# Side-chain replacements in a minibinder for ribosomal RNA large subunit methyltransferase E

A loop methionine marks one edge of the binding site on the target, bacterial ribosomal RNA large subunit methyltransferase E. Beside it runs a helix bearing aromatic and charged side chains, and beyond that lies an acidic loop.

Target sequence: MAWQQGGKFLARADYTKPDFYARKAKERGFAARSVFKLEELDRKEKLLRRGARVLDLGAAPGSWMQYAAGQVGDKGLVVGVDLKELSRPLQPNERFLQADVFELSGEELLSRFGVFDLVQSDLAPATMGDKATDHFRSIALAERALALARRLLRPGGHFLVKAFQGADFDAFARSVRGSFRTVKLKKPKGSRATSPEMYILGREFQRIEEEDDA

Starting sequence of the 92-residue minibinder: SERREQFKELIALLHKIYRLIREAANSDDPEELYREIEAALAEFDRRRRTFSDDELAALSGGNENVAENLDESFKDLRRMLRRLERRIERQQ

This is the structural model for those sequences.
Amino acid sequence: MAWQQGGKFLARADYTKPDFYARKAKERGFAARSVFKLEELDRKEKLLRRGARVLDLGAAPGSWMQYAAGQVGDKGLVVGVDLKELSRPLQPNERFLQADVFELSGEELLSRFGVFDLVQSDLAPATMGDKATDHFRSIALAERALALARRLLRPGGHFLVKAFQGADFDAFARSVRGSFRTVKLKKPKGSRATSPEMYILGREFQRIEEEDDA
Amino acid sequence: SERREQFKELIALLHKIYRLIREAANSDDPEELYREIEAALAEFDRRRRTFSDDELAALSGGNENVAENLDESFKDLRRMLRRLERRIERQQ
Repeated sequence: MAWQQGGKFLARADYTKPDFYARKAKERGFAARSVFKLEELDRKEKLLRRGARVLDLGAAPGSWMQYAAGQVGDKGLVVGVDLKELSRPLQPNERFLQADVFELSGEELLSRFGVFDLVQSDLAPATMGDKATDHFRSIALAERALALARRLLRPGGHFLVKAFQGADFDAFARSVRGSFRTVKLKKPKGSRATSPEMYILGREFQRIEEEDDA
Repeated sequence: SERREQFKELIALLHKIYRLIREAANSDDPEELYREIEAALAEFDRRRRTFSDDELAALSGGNENVAENLDESFKDLRRMLRRLERRIERQQ
């Protein structure tokens, strides 16, 4: 995991171009440009503090895990989940489960790892060229991530999830708002201009009791 | 073409199933929706089987991943349906 040799970091050069972020990720030893989406969000929102426990859904090839592991340090923990395997060895503060998120048991994860401070999900479908289908598949994955977050977050924890814009996006965002004190919609600068992806950040998880009735 | 229309109908059925599952997840009484989803998934499976993978790629503009993605959607939707079923059983 070596730094790229001989280069100066670019200050504000063409970082808005698609290839800029891919090149920058490679220079810093990350597998994928998507890491800069998480880095931007973390810097602005302070998601990854030292000692934090993180669940990372859709973790392969592992760049979000790698970034998070560096931020939380050796007293923290990052648990990654993906259908695909990682192409690198784990750090001591990382764990990886090769699994389908629809097959996971939140109870088993809770029993094995305890609660988490952050659940982050970069889950997305492989696109089919049909925007409505891709949207619905994205929402299904995002709903599953939310269900896991509700079982696994400590009170006051945070939830970050990718979802594609479309017919059910607003309804899903409202569902997130039902479990968190604040909800923000984010489009990181590292996102491709043609992508319908958005990120939803739910801050400060609140257990939802029975609805207040009059 | 007729095959192109049948493909569009397959995709529309898939969209219907996703919408029904989300509606059921937000329903206090999802049992009728569960049965509707189960029937729709069975119909999707029957219609999917009438297409070869090569035909699906051709109908989607050469996208070689469409067949795999449809099959993955089917698997995911069946898992979501099983989760819904367990919820219904717990509500009894």

All structures and effects reported here are computed predictions, not measurements.

In the starting design, binder helix 1 lays H15, Y18, R19 and R22 along the target helix carrying T133, F136 and E143. Binder helix 4 stretches from target M128, past R137, to the loop containing D100, F102 and E103.

## Helix 1 and both ends of helix 4

Given R22L, the first trial's variant is expected to fall far short of the starting design in binding the target. Binder R22 forms a salt bridge with target E143 and rests against D168. Leucine cannot pair with either acid, which may explain the loss, although the variant cannot be placed reliably on the target. Arginine stays.

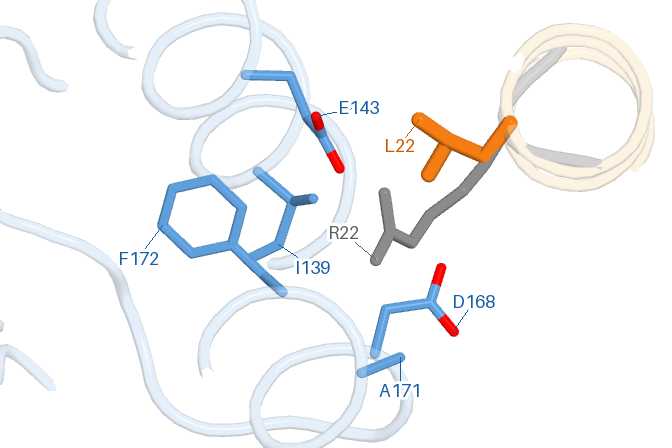
R22L laid onto the earlier pose, with the old side chain gray, the new one orange and target residues, including E143 and D168, blue. Each close-up shows one of several predicted models, with close polar atoms joined by dashes; the discussion ignores those that don't recur across predictions.

Computed for L70P: much weaker binding to the target. Binder L70, in helix 4, lies against target M128. Proline lacks the backbone amide hydrogen that a helix uses and plausibly distorts this segment, but no dependable complex emerges to show it. The replacement is discarded.

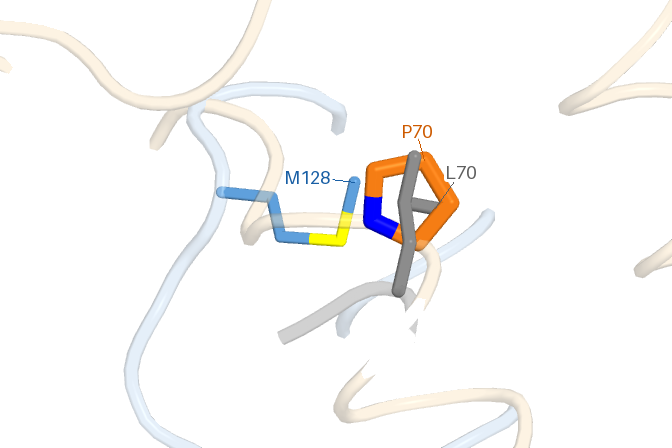
L70P laid onto the earlier pose, beside target M128.

Predicted binding to the target under R79Y is roughly preserved. Binder R79, further along helix 4, forms salt bridges with target D100 and E103 and touches F102. Tyrosine keeps only the F102 contact, so aromatic packing may offset the lost charge pairs. The starting design remains the best design so far.

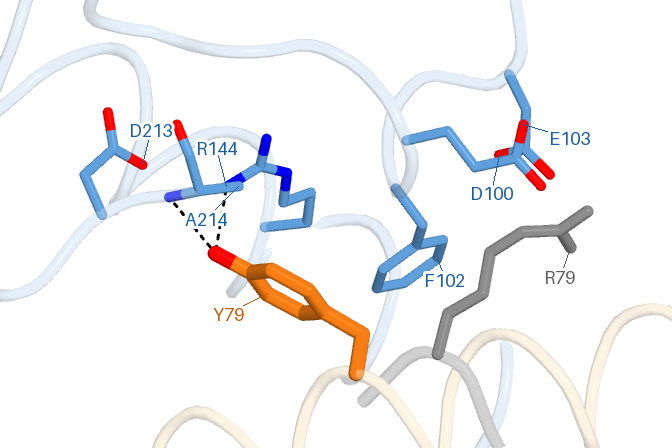
R79Y with target D100, F102 and E103.

The variant with N26H and E31T probably binds more strongly, according to the prediction. Binder N26, in helix 1, has no persistent target contact, whereas histidine just reaches target E143 and S175. Position 31, in helix 2, stays off the interface. Elsewhere, binder R83 gains contact with target R144, and binder R22 loses contact with D168. The histidine's longer reach may help, but the two replacements are not tested apart. Both are carried forward.

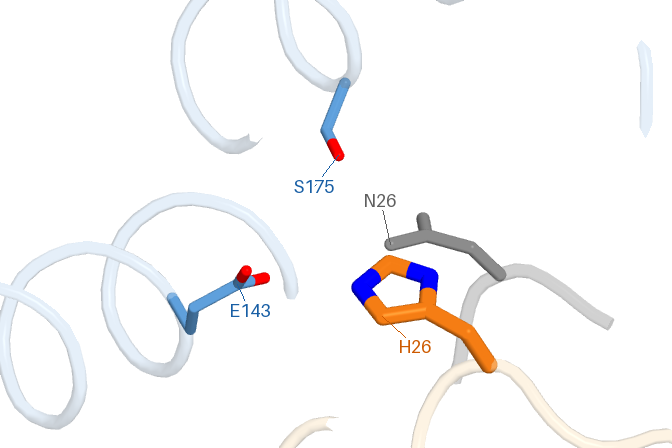
N26H with target E143 and S175.

## Around the methionine loop

The computed binding call for L14T with L70G is a large loss against the best design so far. Binder L14, in helix 1, only grazes target T133, while L70 meets M128. The variant has no trustworthy pose. Removing two leucines could loosen the binder's own packing, and glycine favors helices poorly, but neither replacement can be singled out. Both are dropped.

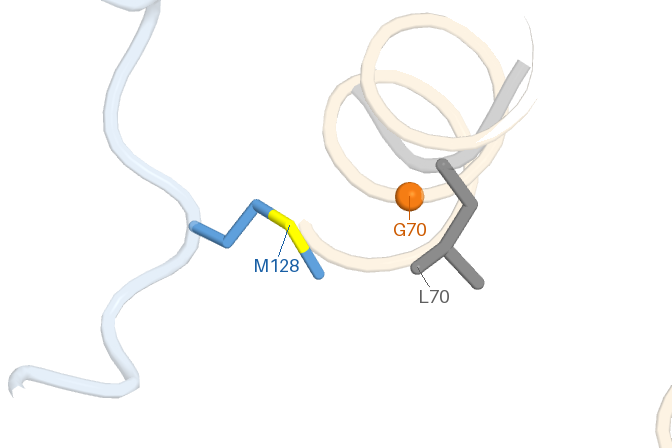
L70G beside target M128.

Given N69V, the variant is expected to far surpass the best design so far in binding the target. Binder N69, in helix 4, hydrogen-bonds to the backbone of target A126 and T127 and lies against A126, M128 and R137. Valine gives up those bonds but nestles against all four residues. A compact nonpolar group apparently suits this recess better than an amide, even though binder L70 loses its M128 contact and binder R82 its salt bridge with E103. V69 is adopted.

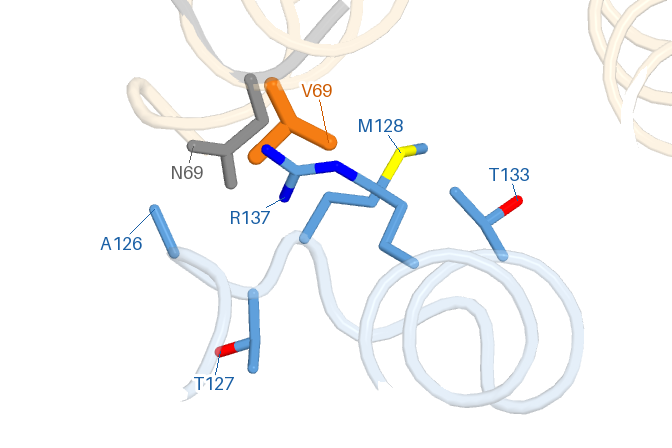
N69V among target A126, T127, M128 and R137.

## The central target helix and its flanking loops

Computed for Y18V, N63E and R79E together: much weaker binding. Binder Y18 covers target F136, R137 and A140, binder loop residue N63 hydrogen-bonds to the M128 backbone, and R79 pairs with D100 and E103. The new contacts cannot be assigned with confidence. Valine would cover less surface, and glutamate at 79 would face two acids, but the trial does not separate the three effects. None is retained.

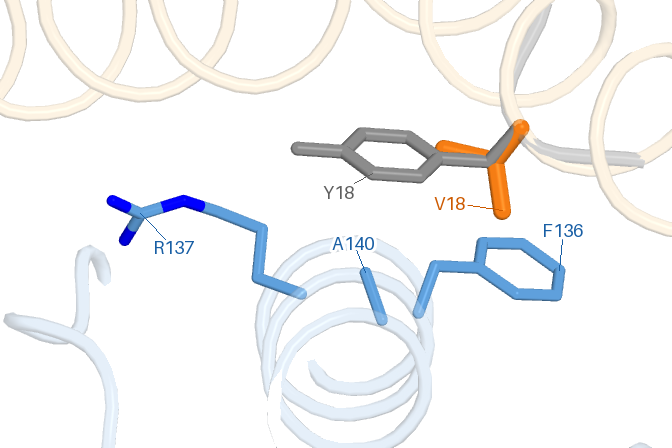
Y18V laid onto the earlier pose, with target F136, R137 and A140.

Modelled binding under L14V, E68T and R83E is impaired. Binder R83, in helix 4, hydrogen-bonds to the backbone of target F102 and L104 and lies against R144 despite their like charge. Glutamate, which cannot donate such bonds, makes no lasting contact. Position 14 still brushes target T133, and position 68 in helix 4 remains uninvolved. Among other shifts, binder Y18 loses contact with R137 and A140. R83E is a plausible but unproven cause, and all three are discarded.

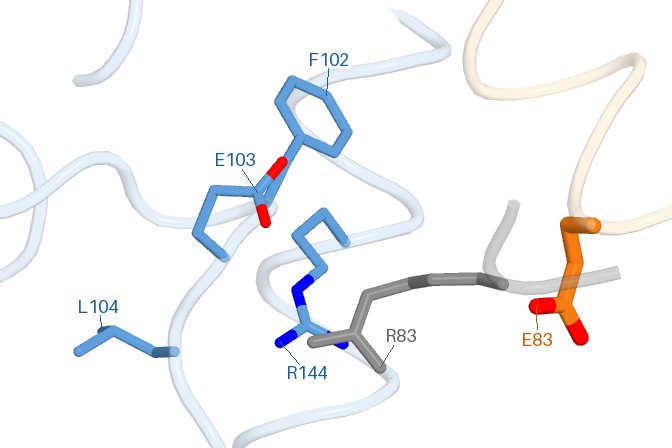
R83E with target F102, L104 and R144.

The Y18L variant is predicted to bind less strongly. Where tyrosine spans target F136, R137 and A140, leucine meets A132 and F136, and the binder shifts. Some contacts form, including binder L70 with M128, but binder H15 loses a hydrogen bond to T133 and its F136 contact, and V69 parts from R137. The aromatic ring seems to hold the binder in register. Tyrosine stays.

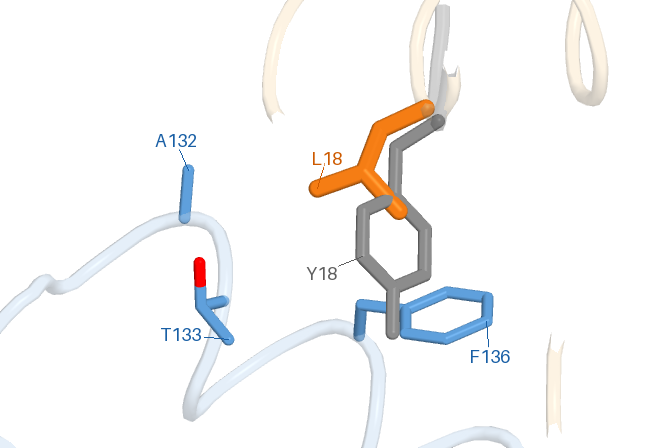
Y18L with target A132, T133 and F136, the old binder laid onto the new pose.

The predicted binding call for V69M is a loss. Methionine keeps valine's contact with target M128 but exchanges A126, T127 and R137 for D130 and T133. Despite a few gains elsewhere, binder H15 loses its hydrogen bond to D130, V66 its M128 contact and E72 its salt bridge with R137. Taken with N69V, this suggests that the position needs compactness as well as nonpolar character. Valine is kept.

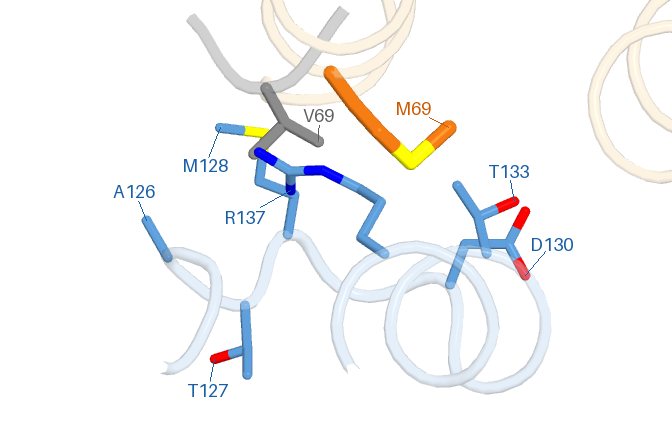
V69M among target A126, T127, M128, D130, T133 and R137.

Given A12L, N63Q and R79K, the variant is expected to surpass the best design so far in binding the target. Binder position 12, in helix 1, has no stable target contact before or after. Glutamine at 63 loses the backbone hydrogen bond and only skims target M128. Lysine at 79 keeps both salt bridges, to D100 and E103, and the F102 contact. These contacts do not explain the gain, and all three replacements go forward together.

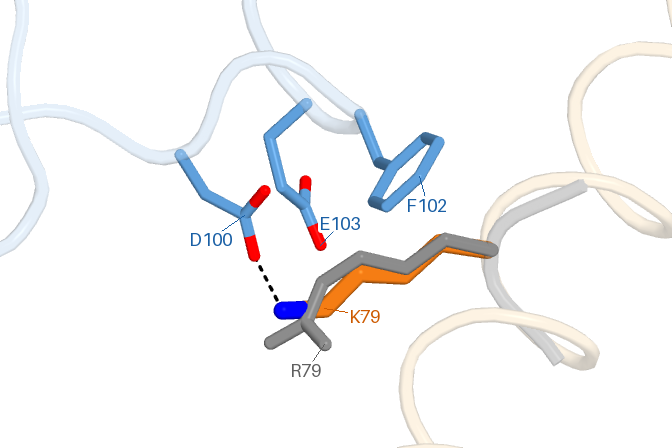
R79K with target D100, F102 and E103.

## The rim of the interface

Computed for A25N with D28P: essentially unaltered binding. Binder position 25 lies late in helix 1 and position 28 in the following loop, where proline is generally easier to accommodate. Neither engages the target in either form, and neither replacement is kept.

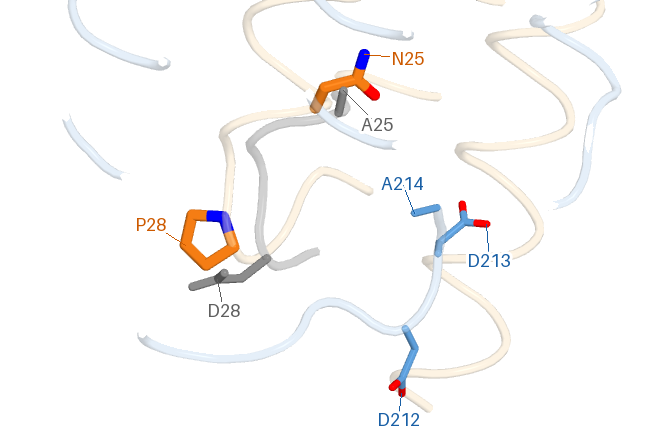
A25N and D28P with target D212, D213 and A214.

Predicted binding under D28H and N65H is about preserved. Binder loop residue N65 hydrogen-bonds to the backbone of target T127, a contact that histidine loses, while position 28 again makes none. The bond appears dispensable, perhaps because water can replace it. The best design so far is unchanged.

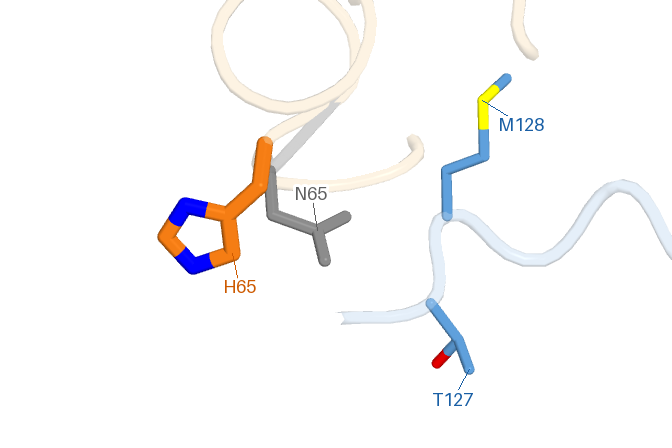
N65H with target T127 and M128.

The variant with A25N and H26Q probably binds about as strongly, as modelled. Binder H26 by now hydrogen-bonds to target E143, which glutamine only brushes, and position 25 stays out of contact. This bond also seems to add little. The pair is not adopted.

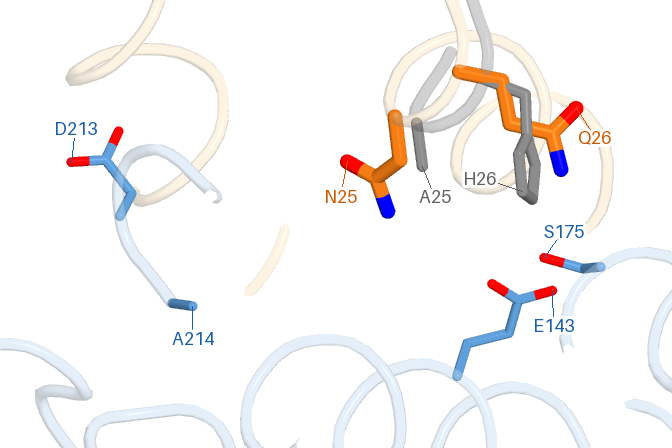
H26Q and A25N with target E143, S175, D213 and A214.

The computed binding call for Q63D with E85K is no appreciable change. Aspartate at binder position 63 sits more fully against target M128 and hydrogen-bonds to the G129 backbone. Position 85, in helix 4, has no target partner either way, while binder K79 gains packing against D100. The added contacts bring no evident benefit, and neither replacement is retained.

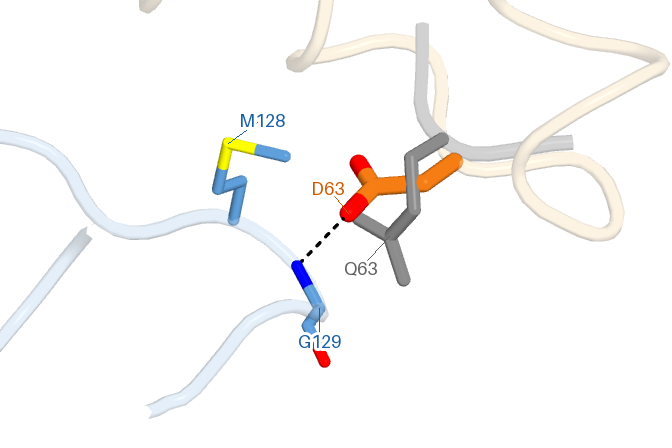
Q63D with target M128 and G129.

Given A25N and N65Q, the variant is expected to roughly equal the best design so far in binding the target. Glutamine at binder position 65 keeps the bond to the target T127 backbone and adds contact with M128, while position 25 again touches nothing consistently. As with histidine, position 65 appears tolerant. Both replacements are left out.

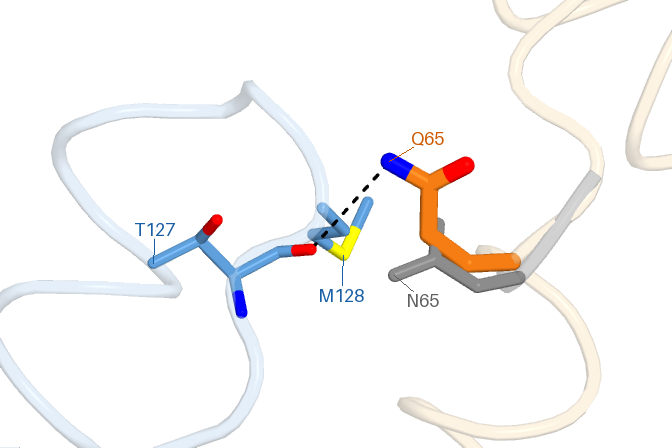
N65Q with target T127 and M128.

## The interface as a whole

The best design overall carries A12L, N26H, E31T, N63Q, N69V and R79K. It is predicted to bind far better than the starting design, with a confidently modelled interface.

Final sequence: SERREQFKELILLLHKIYRLIREAAHSDDPTELYREIEAALAEFDRRRRTFSDDELAALSGGQENVAEVLDESFKDLRKMLRRLERRIERQQ

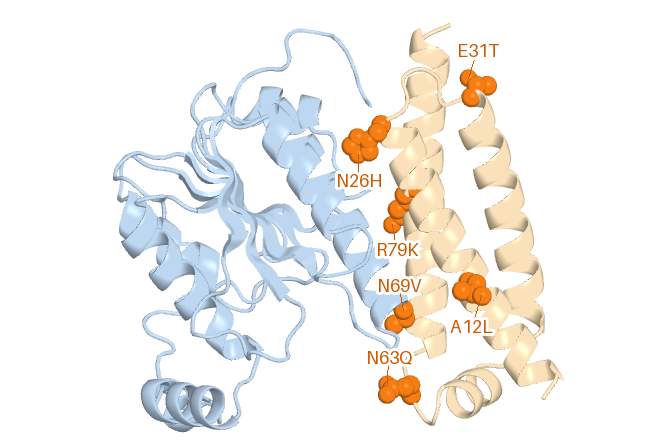
The final complex, with the target pale blue, the binder pale orange and side chains that differ from the start as orange spheres.

The predictions favor a compact nonpolar residue at binder position 69, against target M128 and R137, where valine outperforms both asparagine and methionine. In helix 1 they favor tyrosine at 18, across target F136, R137 and A140, and arginine at 22, paired with E143. Binder H15 hydrogen-bonds to target D130 and T133, although no trial tests it. At the acidic loop, lysine or arginine at binder position 79 complements D100 and E103, with tyrosine tolerated, and arginine at 83 appears useful as a hydrogen-bond donor to the target backbone.

The predictions disfavor leucine at 18 or 22 and proline at 70. Glycine at 70 and glutamate at 79 or 83 also look best avoided, though that evidence comes only from combined replacements. Binder rim positions 25, 28 and 65 accept the side chains tried with little change in predicted binding.